Designing an antibody Fv against a putative pterin-4-alpha-carbinolamine dehydratase

The target was a putative bacterial pterin-4-alpha-carbinolamine dehydratase: MEEKLQQREIEEALGELPGWNYEGGYIRKEYITKNWKETVFLFNAIASLAEALWHHPDVELGYKRVLVKLQTHEVGGITKRDTELAKEIERLAGLILKR

The starting Fv, with VH and VL each numbered sequentially, was: VH: EVQLVESGAEVKKPGSSVKVSCKASGDTSSHYIISWVRQAPGQGLEWMGGIFPFMGITNYAQKFQGRVTITADESTSTAYMELSSLRSEDTAVYYCARKRLGRGLDISLAYAMDVWGQGTTVTVSS VL: QSALTQPASVSGSLGQSVTISCTGSSSDIGISKYVSWYQQHPGKAPNLMIYDTNRASGVSNRFSGSKSGNTASLTISGLQAEDEADYYCSSSPLLGDMVFGGGTKLTVL

This is the structural model for those sequences.
């Protein structure tokens, strides 16, 4: 079972995660895309990765945006699963959105 | 538990190619990443590349870019590593190893290779 | 491309403790990076011993891992003859390039 991260640990992780912030009990980032095709592709990549790691974000989709919110409900806070998934999502987004 | 079984030893001539297989058996219900690591005689471990079959992602070490191809067949739980344009310096033991994803106790385990194949000896000689 | 530095060899007497270091840049080893340790006996495949600071399943409690700053350490207490082997540290992102240290030969005197 992962332990809940302290504030300083969250801040250190966010230092490596451009555009991610800690708000409302979540670490979160909104990705802006060029079109609907890119939105759907990014969401599907995130969903596939989350399923493989068995750790699932809350996601809101708009026409050209994907809002990703991460927390670990079992401990009521942020754990390494949240910060590590955020890092991998950031890598995938960098590949998909490089236009 | 999961076992990784590699194909048998190979003797190859310079300029040819070799393709090593790595079959996963046992409990394969989790997703996994297969990495390929080689070790020349008397030398350390050298990462060659890896594959995440579920997402179709491959990565190659820069040293092997252009000579190595890693593939997987999920229906047979088998990964393959093919190294072309063989030279005598490619004489080594070739290991496959897995990173286990999915349900686990600690996320840091997913970053480690917890199961290794027995190794495949490839000898490149003229 | 990152490099992990290990001593080429370490030695210790039966029953003593030894520590093997693994030093990298802050981007290779830091609070949010995981280092793993592998043991390899001659002619055998490597074995996972430590992932981050946790022992792998079935690994003796004589083995422990720690991390401070940019250095990860593997400590082996109560040295036994069977501990004589090569030891490698590694670091990687989940979906990306993996790096091994150069390896450390442990000799038990």

All structures here were computed, so every effect on binding is a prediction rather than a measurement.

1. The predicted effect of VH H31Y and D106P on binding was positive. VH Tyr31 rested against target Ala52, as the histidine had. VH Asp106 had sat near the like-charged target Glu2, so the neutral proline may have relieved a repulsion. Although VL Asp52 lost its salt bridge to target Lys80, this variant became the working design.

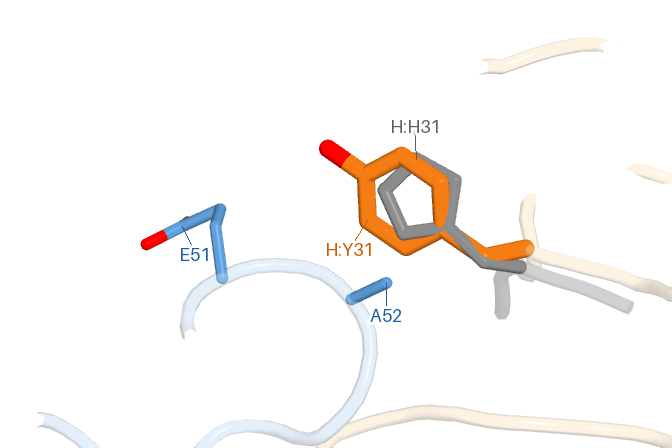
VH H31Y beside target Glu51 and Ala52, with the old side chain gray, the new one orange and target residues blue. In every panel, a dashed line is a polar contact in that particular model; the discussion ignores those that don't recur across predictions.

2. Next came VH F54I and A110Y, which enhanced modelled binding. VH Ile54 gave up the phenylalanine's contacts with target Ser48 and Ala52. VH Tyr110, however, reached where alanine had not, lying against target Leu53 and hydrogen-bonding to its backbone and to target Arg81. That gain probably outweighed the loss, and both substitutions were kept.

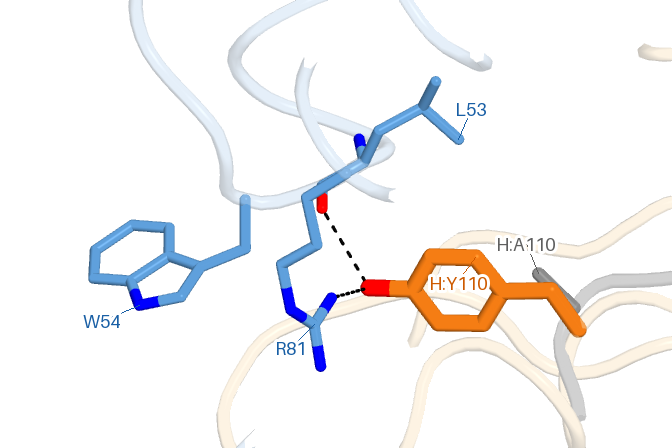
VH A110Y with target Leu53, Trp54 and Arg81.

3. With VH G102V and VL S32W, predicted affinity fell far below the working design's. VH Gly102 had formed a backbone-to-backbone hydrogen bond with target Ala52, while VL Ser32 only grazed target Lys80. The variant found no reliable binding position, leaving no new contacts to interpret. Valine may have obstructed the close approach that glycine allowed.

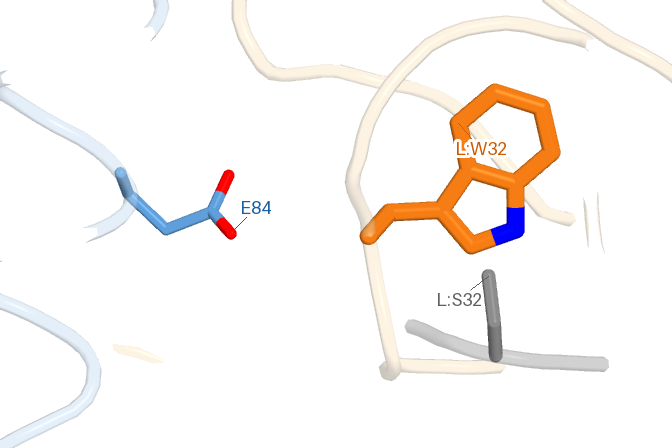
VL S32W near target Glu84, with the variant overlaid on the earlier design's pose.

4. VH Y31R and R103H amounted to a predicted downgrade. VH Arg31 still touched target Ala52 but lost the tyrosine's contact with Glu51, despite the opposite charges. VH His103 stayed against target Trp54 and added a hydrogen bond to it, which was not enough to make the pair worth keeping.

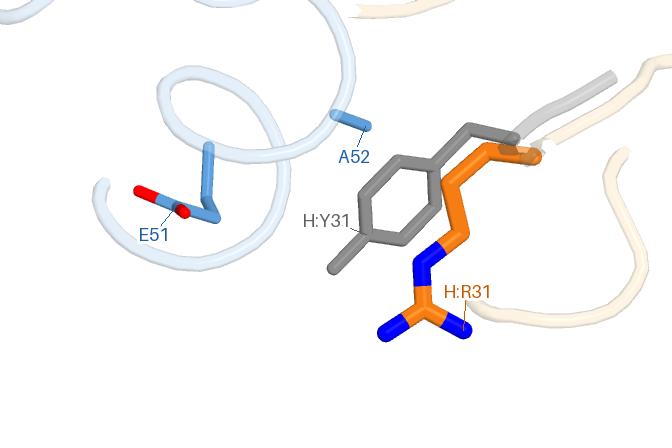
VH Y31R beside target Glu51 and Ala52.

5. In the model, VH I54F and I107L appeared to leave the Fv better at binding. The restored VH Phe54 again covered target Ser48 and Ala52. VH Leu107 lost a backbone hydrogen bond to target Glu2 but added Lys80 to its packing against Glu2, Arg81 and Glu84, charged residues whose carbon stems can support a leucine. Both substitutions were carried forward.

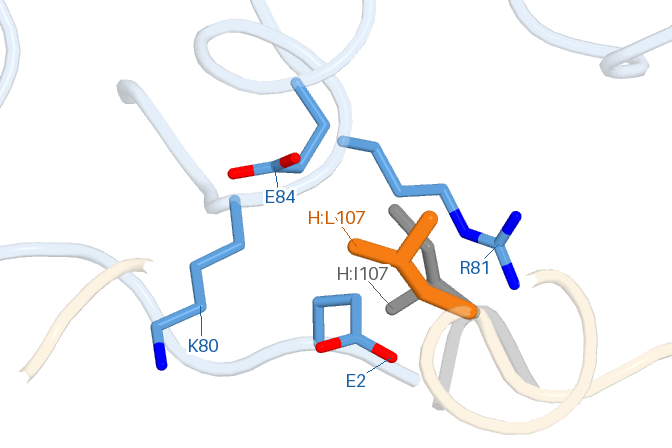
VH I107L among target Glu2, Lys80, Arg81 and Glu84.

6. The computed effect of VH G102A and VL Y34T was strongly negative. VH Ala102 lost the backbone bond to target Ala52, and VL Thr34 lost the tyrosine's contact with target Glu84. Even a methyl group may be too much at VH position 102, though the VL substitution could share the blame.

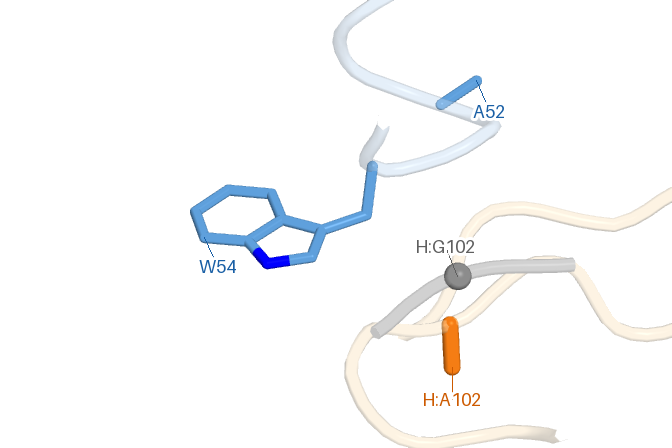
VH G102A near target Ala52 and Trp54.

7. VH Y31L and L101R were examined with VL S32K, and predicted binding was greatly diminished. VL Lys32 replaced the serine's hydrogen bonds to target Glu16 and Lys87 with a salt bridge to Glu16. But the Fv shifted, and VH positions 31 and 101 let go of target Ala52 and Leu53, respectively. Arginine was plausibly a poor match for that nonpolar patch.

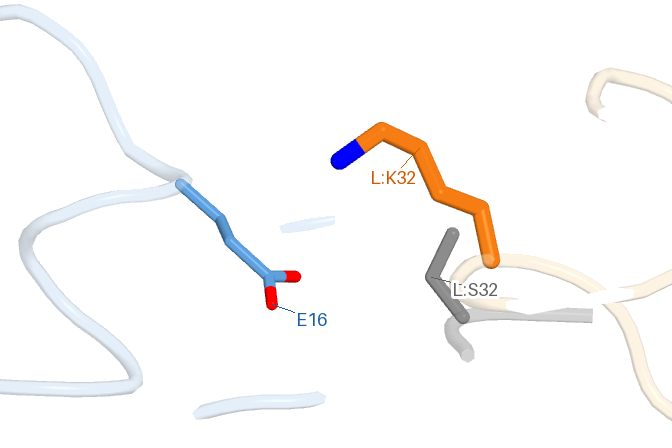
VL S32K and target Glu16, with the old binder overlaid on the new pose.

8. With VH R103F, L107F and Y110A, expected affinity dropped sharply, and no dependable complex emerged. The replaced residues had together engaged target Trp54, Leu53 and the surface around Arg81. Alanine could not supply the tyrosine's side-chain hydrogen bonds, a likely cost, but the three effects could not be separated.

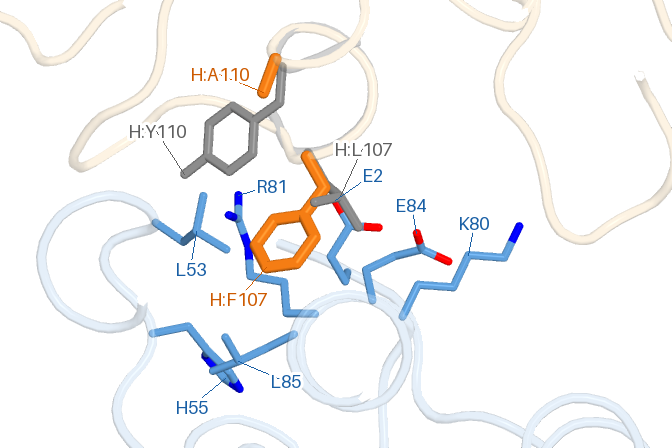
VH L107F and Y110A overlaid on the earlier design's pose, near target Glu2, Leu53, Lys80, Arg81 and Glu84.

9. VH F54V with VL S32D was a step down in modelled binding. VH Val54 fell short of target Ser48 and Ala52, as isoleucine had. VL Asp32 lost the serine's hydrogen bonds to target Glu16 and Lys87, perhaps because the glutamate repelled its negative charge.

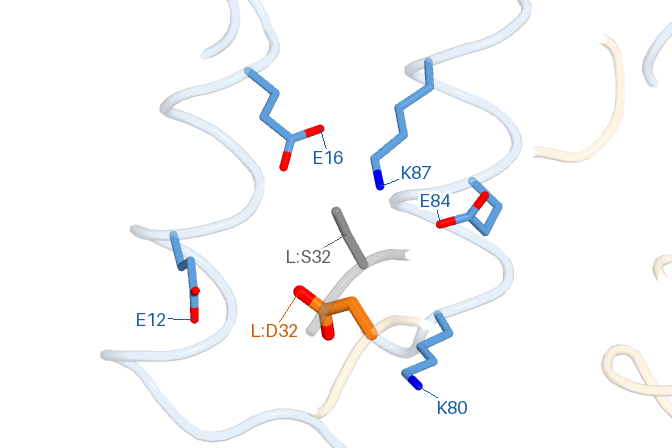
VL S32D with target Glu12, Glu16, Lys80, Glu84 and Lys87.

10. VH F52V and VL L95G appeared to leave the modelled Fv worse at binding. The small VH Val52 lost contact with target Ala52, and nearby VH Phe54 came off target Ser48. VL Gly95 exchanged packing against target Glu88 for a backbone hydrogen bond. A few gains elsewhere apparently did not offset trimming both side chains.

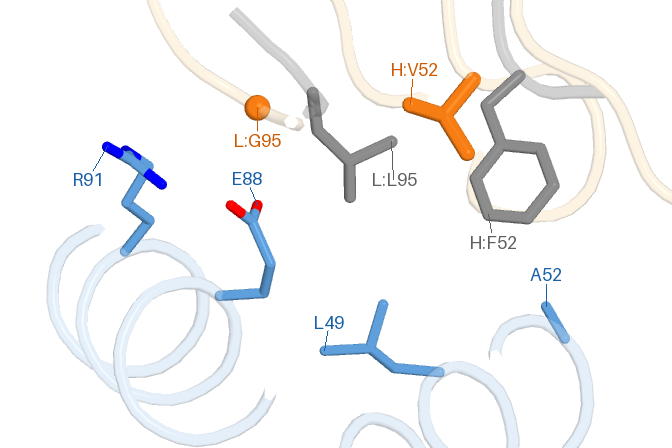
VL L95G and VH F52V with target Leu49, Ala52, Glu88 and Arg91.

11. The predicted effect of VH Y31F and G102L was heavily negative. VH Phe31 preserved the contact with target Ala52, whereas VH Leu102 lost the backbone bond to it. VH Tyr110 also lost its hydrogen bonds to target Leu53 and Arg81, suggesting that bulk in place of glycine disturbed the wider loop.

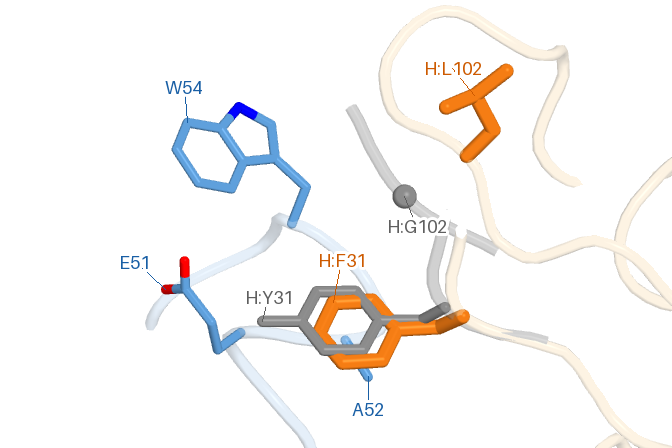
VH Y31F and G102L near target Glu51, Ala52 and Trp54.

12. VH F52M, M55I and T58A were tried together, and computed binding was enhanced. VH Met52 lay against target Leu49 instead of Ala52, while VH Ile55 held target Ala45, Ser48 and Leu49 but released Leu92. VH Ile57 now reached target Phe41 and Leu92, and VH Asn59 met target Leu95. VH position 58 made no lasting contact before or after. The loop seemed to cover this hydrophobic face more broadly, and all three joined the working design.

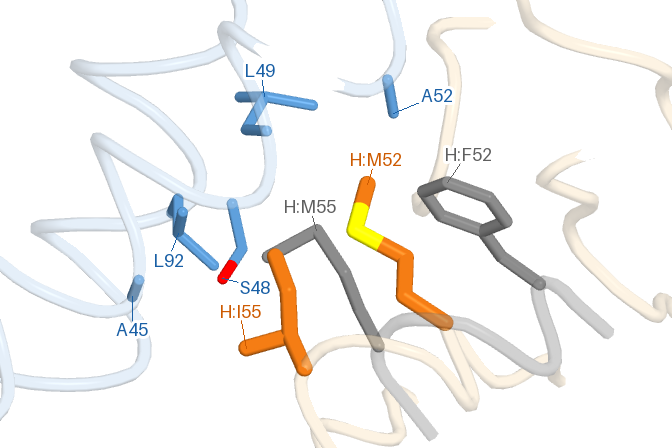
VH M55I and F52M with target Ala45, Ser48, Leu49, Ala52 and Leu92.

13. With VH M52L and L101V, predicted affinity decreased. VH Val101 retained the contacts with target Ala52 and Leu53, but VH Leu52 left target Leu49 and only brushed Leu92. Methionine's unbranched chain may fit there more easily. VH Tyr111 also lost a hydrogen bond to target Glu88.

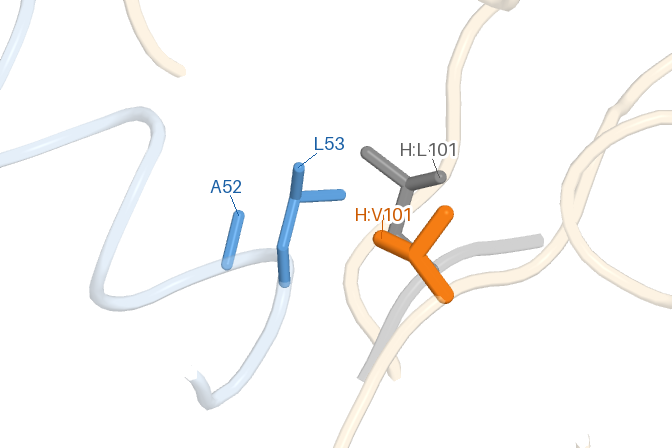
VH L101V beside target Ala52 and Leu53.

14. VH R103F and Y110A with VL P93E made for a large predicted downgrade. VL Glu93 added a salt bridge to target Arg91, which the proline had simply touched, and VH Phe103 stayed on target Trp54. However, VH Ala110 lost the tyrosine's hold on target Leu53 and Arg81, the Fv moved, and VH Leu105 and Leu107 also parted from Arg81.

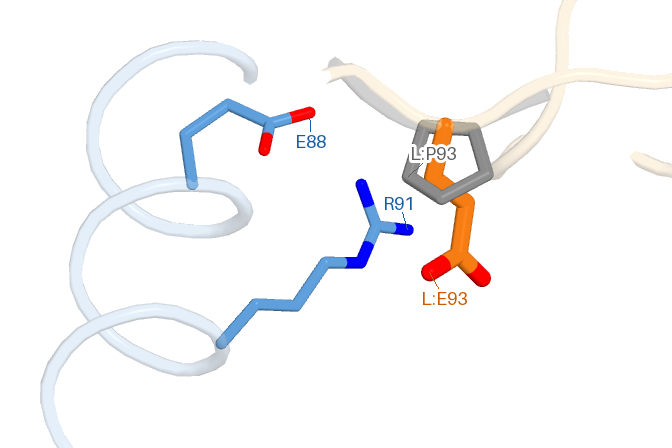
VL P93E near target Glu88 and Arg91.

15. In the model, VH Y111R and VL I31W appeared to weaken binding. VH Arg111 turned hydrogen bonds with target Glu84 and Glu88 into salt bridges. VL Trp31 reached target Leu5, Glu9 and Lys80 from a previously idle position. These apparent gains did not explain the result.

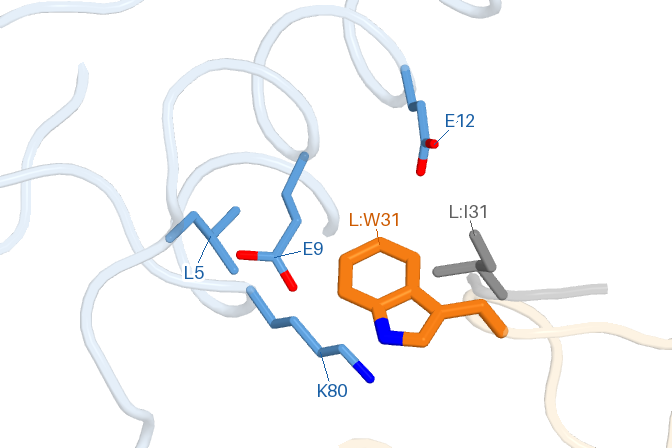
VL I31W with target Leu5, Glu9, Glu12 and Lys80.

16. The expected effect of VH M52I and VL L95T was negative. Like leucine, VH Ile52 lost target Leu49 and merely skimmed Leu92, again suggesting that branching fitted poorly. VL Thr95 replaced faint contacts with hydrogen bonds to target Glu88, but VH Tyr111 lost its own bond to that glutamate.

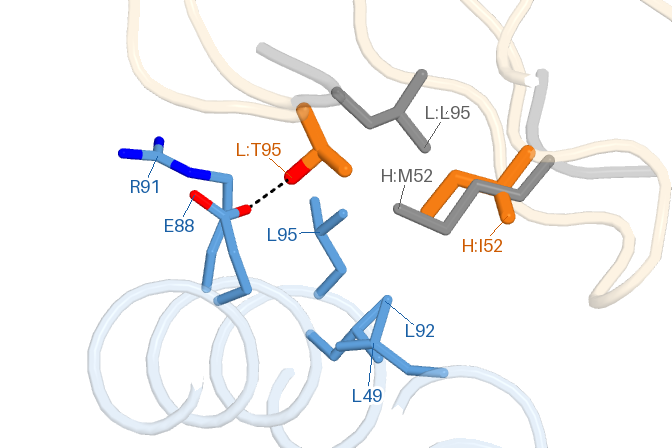
VL L95T and VH M52I with target Leu49, Glu88, Arg91, Leu92 and Leu95.

17. VL S32W and L94N were examined next, and modelled binding was diminished. VL Trp32 traded a hydrogen bond with target Glu16 for one with Glu12 and broad packing nearby. VL Asn94 left target Leu53 and Glu88 for Arg91, while VH Ile55 and Ile57 lost contacts on the hydrophobic face. Those losses probably outweighed the newly covered surface.

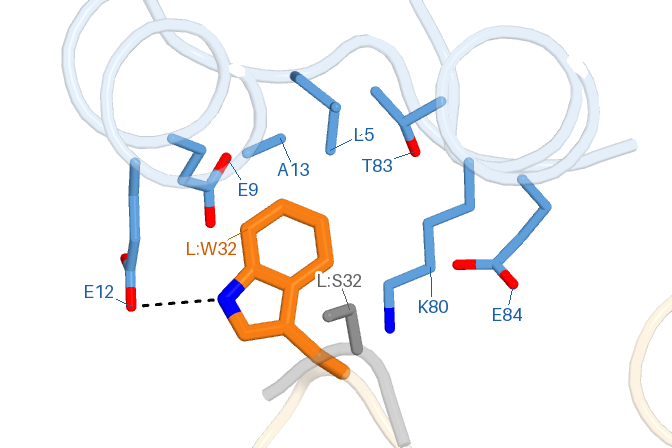
VL S32W with target Leu5, Glu9, Glu12, Ala13 and Lys80.

18. With VH Y31N and R103F, predicted affinity fell steeply. VH Asn31 kept target Ala52 but lost Glu51, and VH Phe103 lay against target Trp54 as arginine had. So small a change in contacts did not account for the size of the drop.

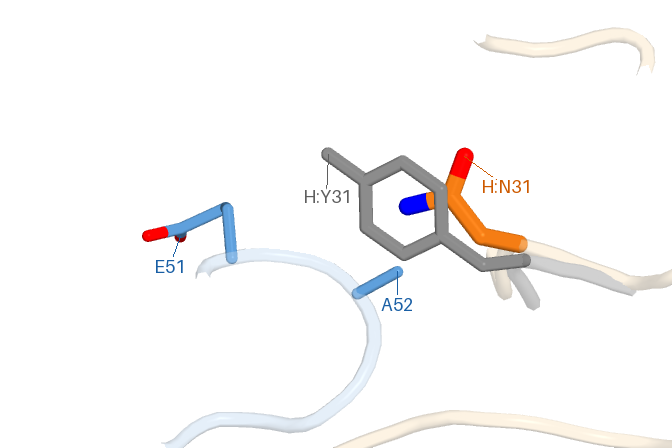
VH Y31N beside target Glu51 and Ala52.

The best design was variant 12, carrying VH H31Y, F52M, M55I, T58A, D106P, I107L and A110Y with an unchanged VL. Its interface was modelled with confidence, and it was predicted to bind far better than the starting Fv.

Its sequence was: VH: EVQLVESGAEVKKPGSSVKVSCKASGDTSSYYIISWVRQAPGQGLEWMGGIMPFIGIANYAQKFQGRVTITADESTSTAYMELSSLRSEDTAVYYCARKRLGRGLPLSLYYAMDVWGQGTTVTVSS VL: QSALTQPASVSGSLGQSVTISCTGSSSDIGISKYVSWYQQHPGKAPNLMIYDTNRASGVSNRFSGSKSGNTASLTISGLQAEDEADYYCSSSPLLGDMVFGGGTKLTVL

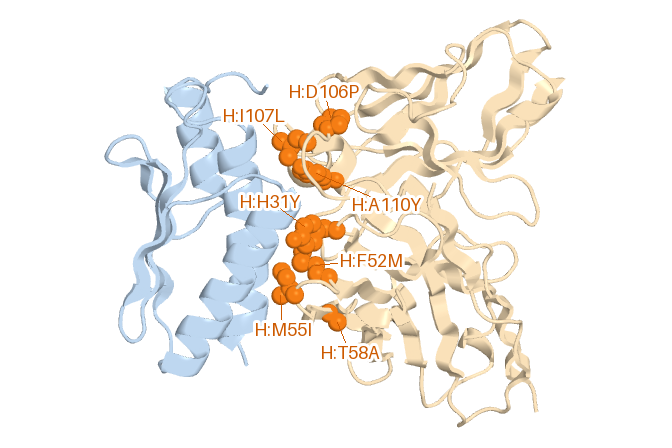
The final complex, with the target pale blue, the binder pale orange and side chains that differ from the start as orange spheres.

The predictions favored a close fit around target Ala52, Leu53 and Trp54, although substitutions always came in groups, so each position's preference is an inference. In VH, that meant glycine at 102 for the backbone bond, tyrosine at 31, a nonpolar residue at 101, arginine at 103 and a tyrosine at 110 linking target Leu53 and Arg81. The hydrophobic face around target Leu49 and Leu92 suited flexible VH Met52, aromatic Phe54 and aliphatic Ile55 and Ile57. The charged stretch from target Lys80 to Glu88 suited packing by VH Leu107 and VL Leu94 and hydrogen bonds from VH Tyr111, while small, polar VL Ser32 served target Glu16.

The predictions disfavored variants with a side chain at VH 102, a branched aliphatic residue at VH 52, phenylalanine at VH 103 or alanine at VH 110. An acid near target Glu2 also seemed best avoided, and variants that introduced salt-bridging residues or bulky VL tryptophans never came out ahead.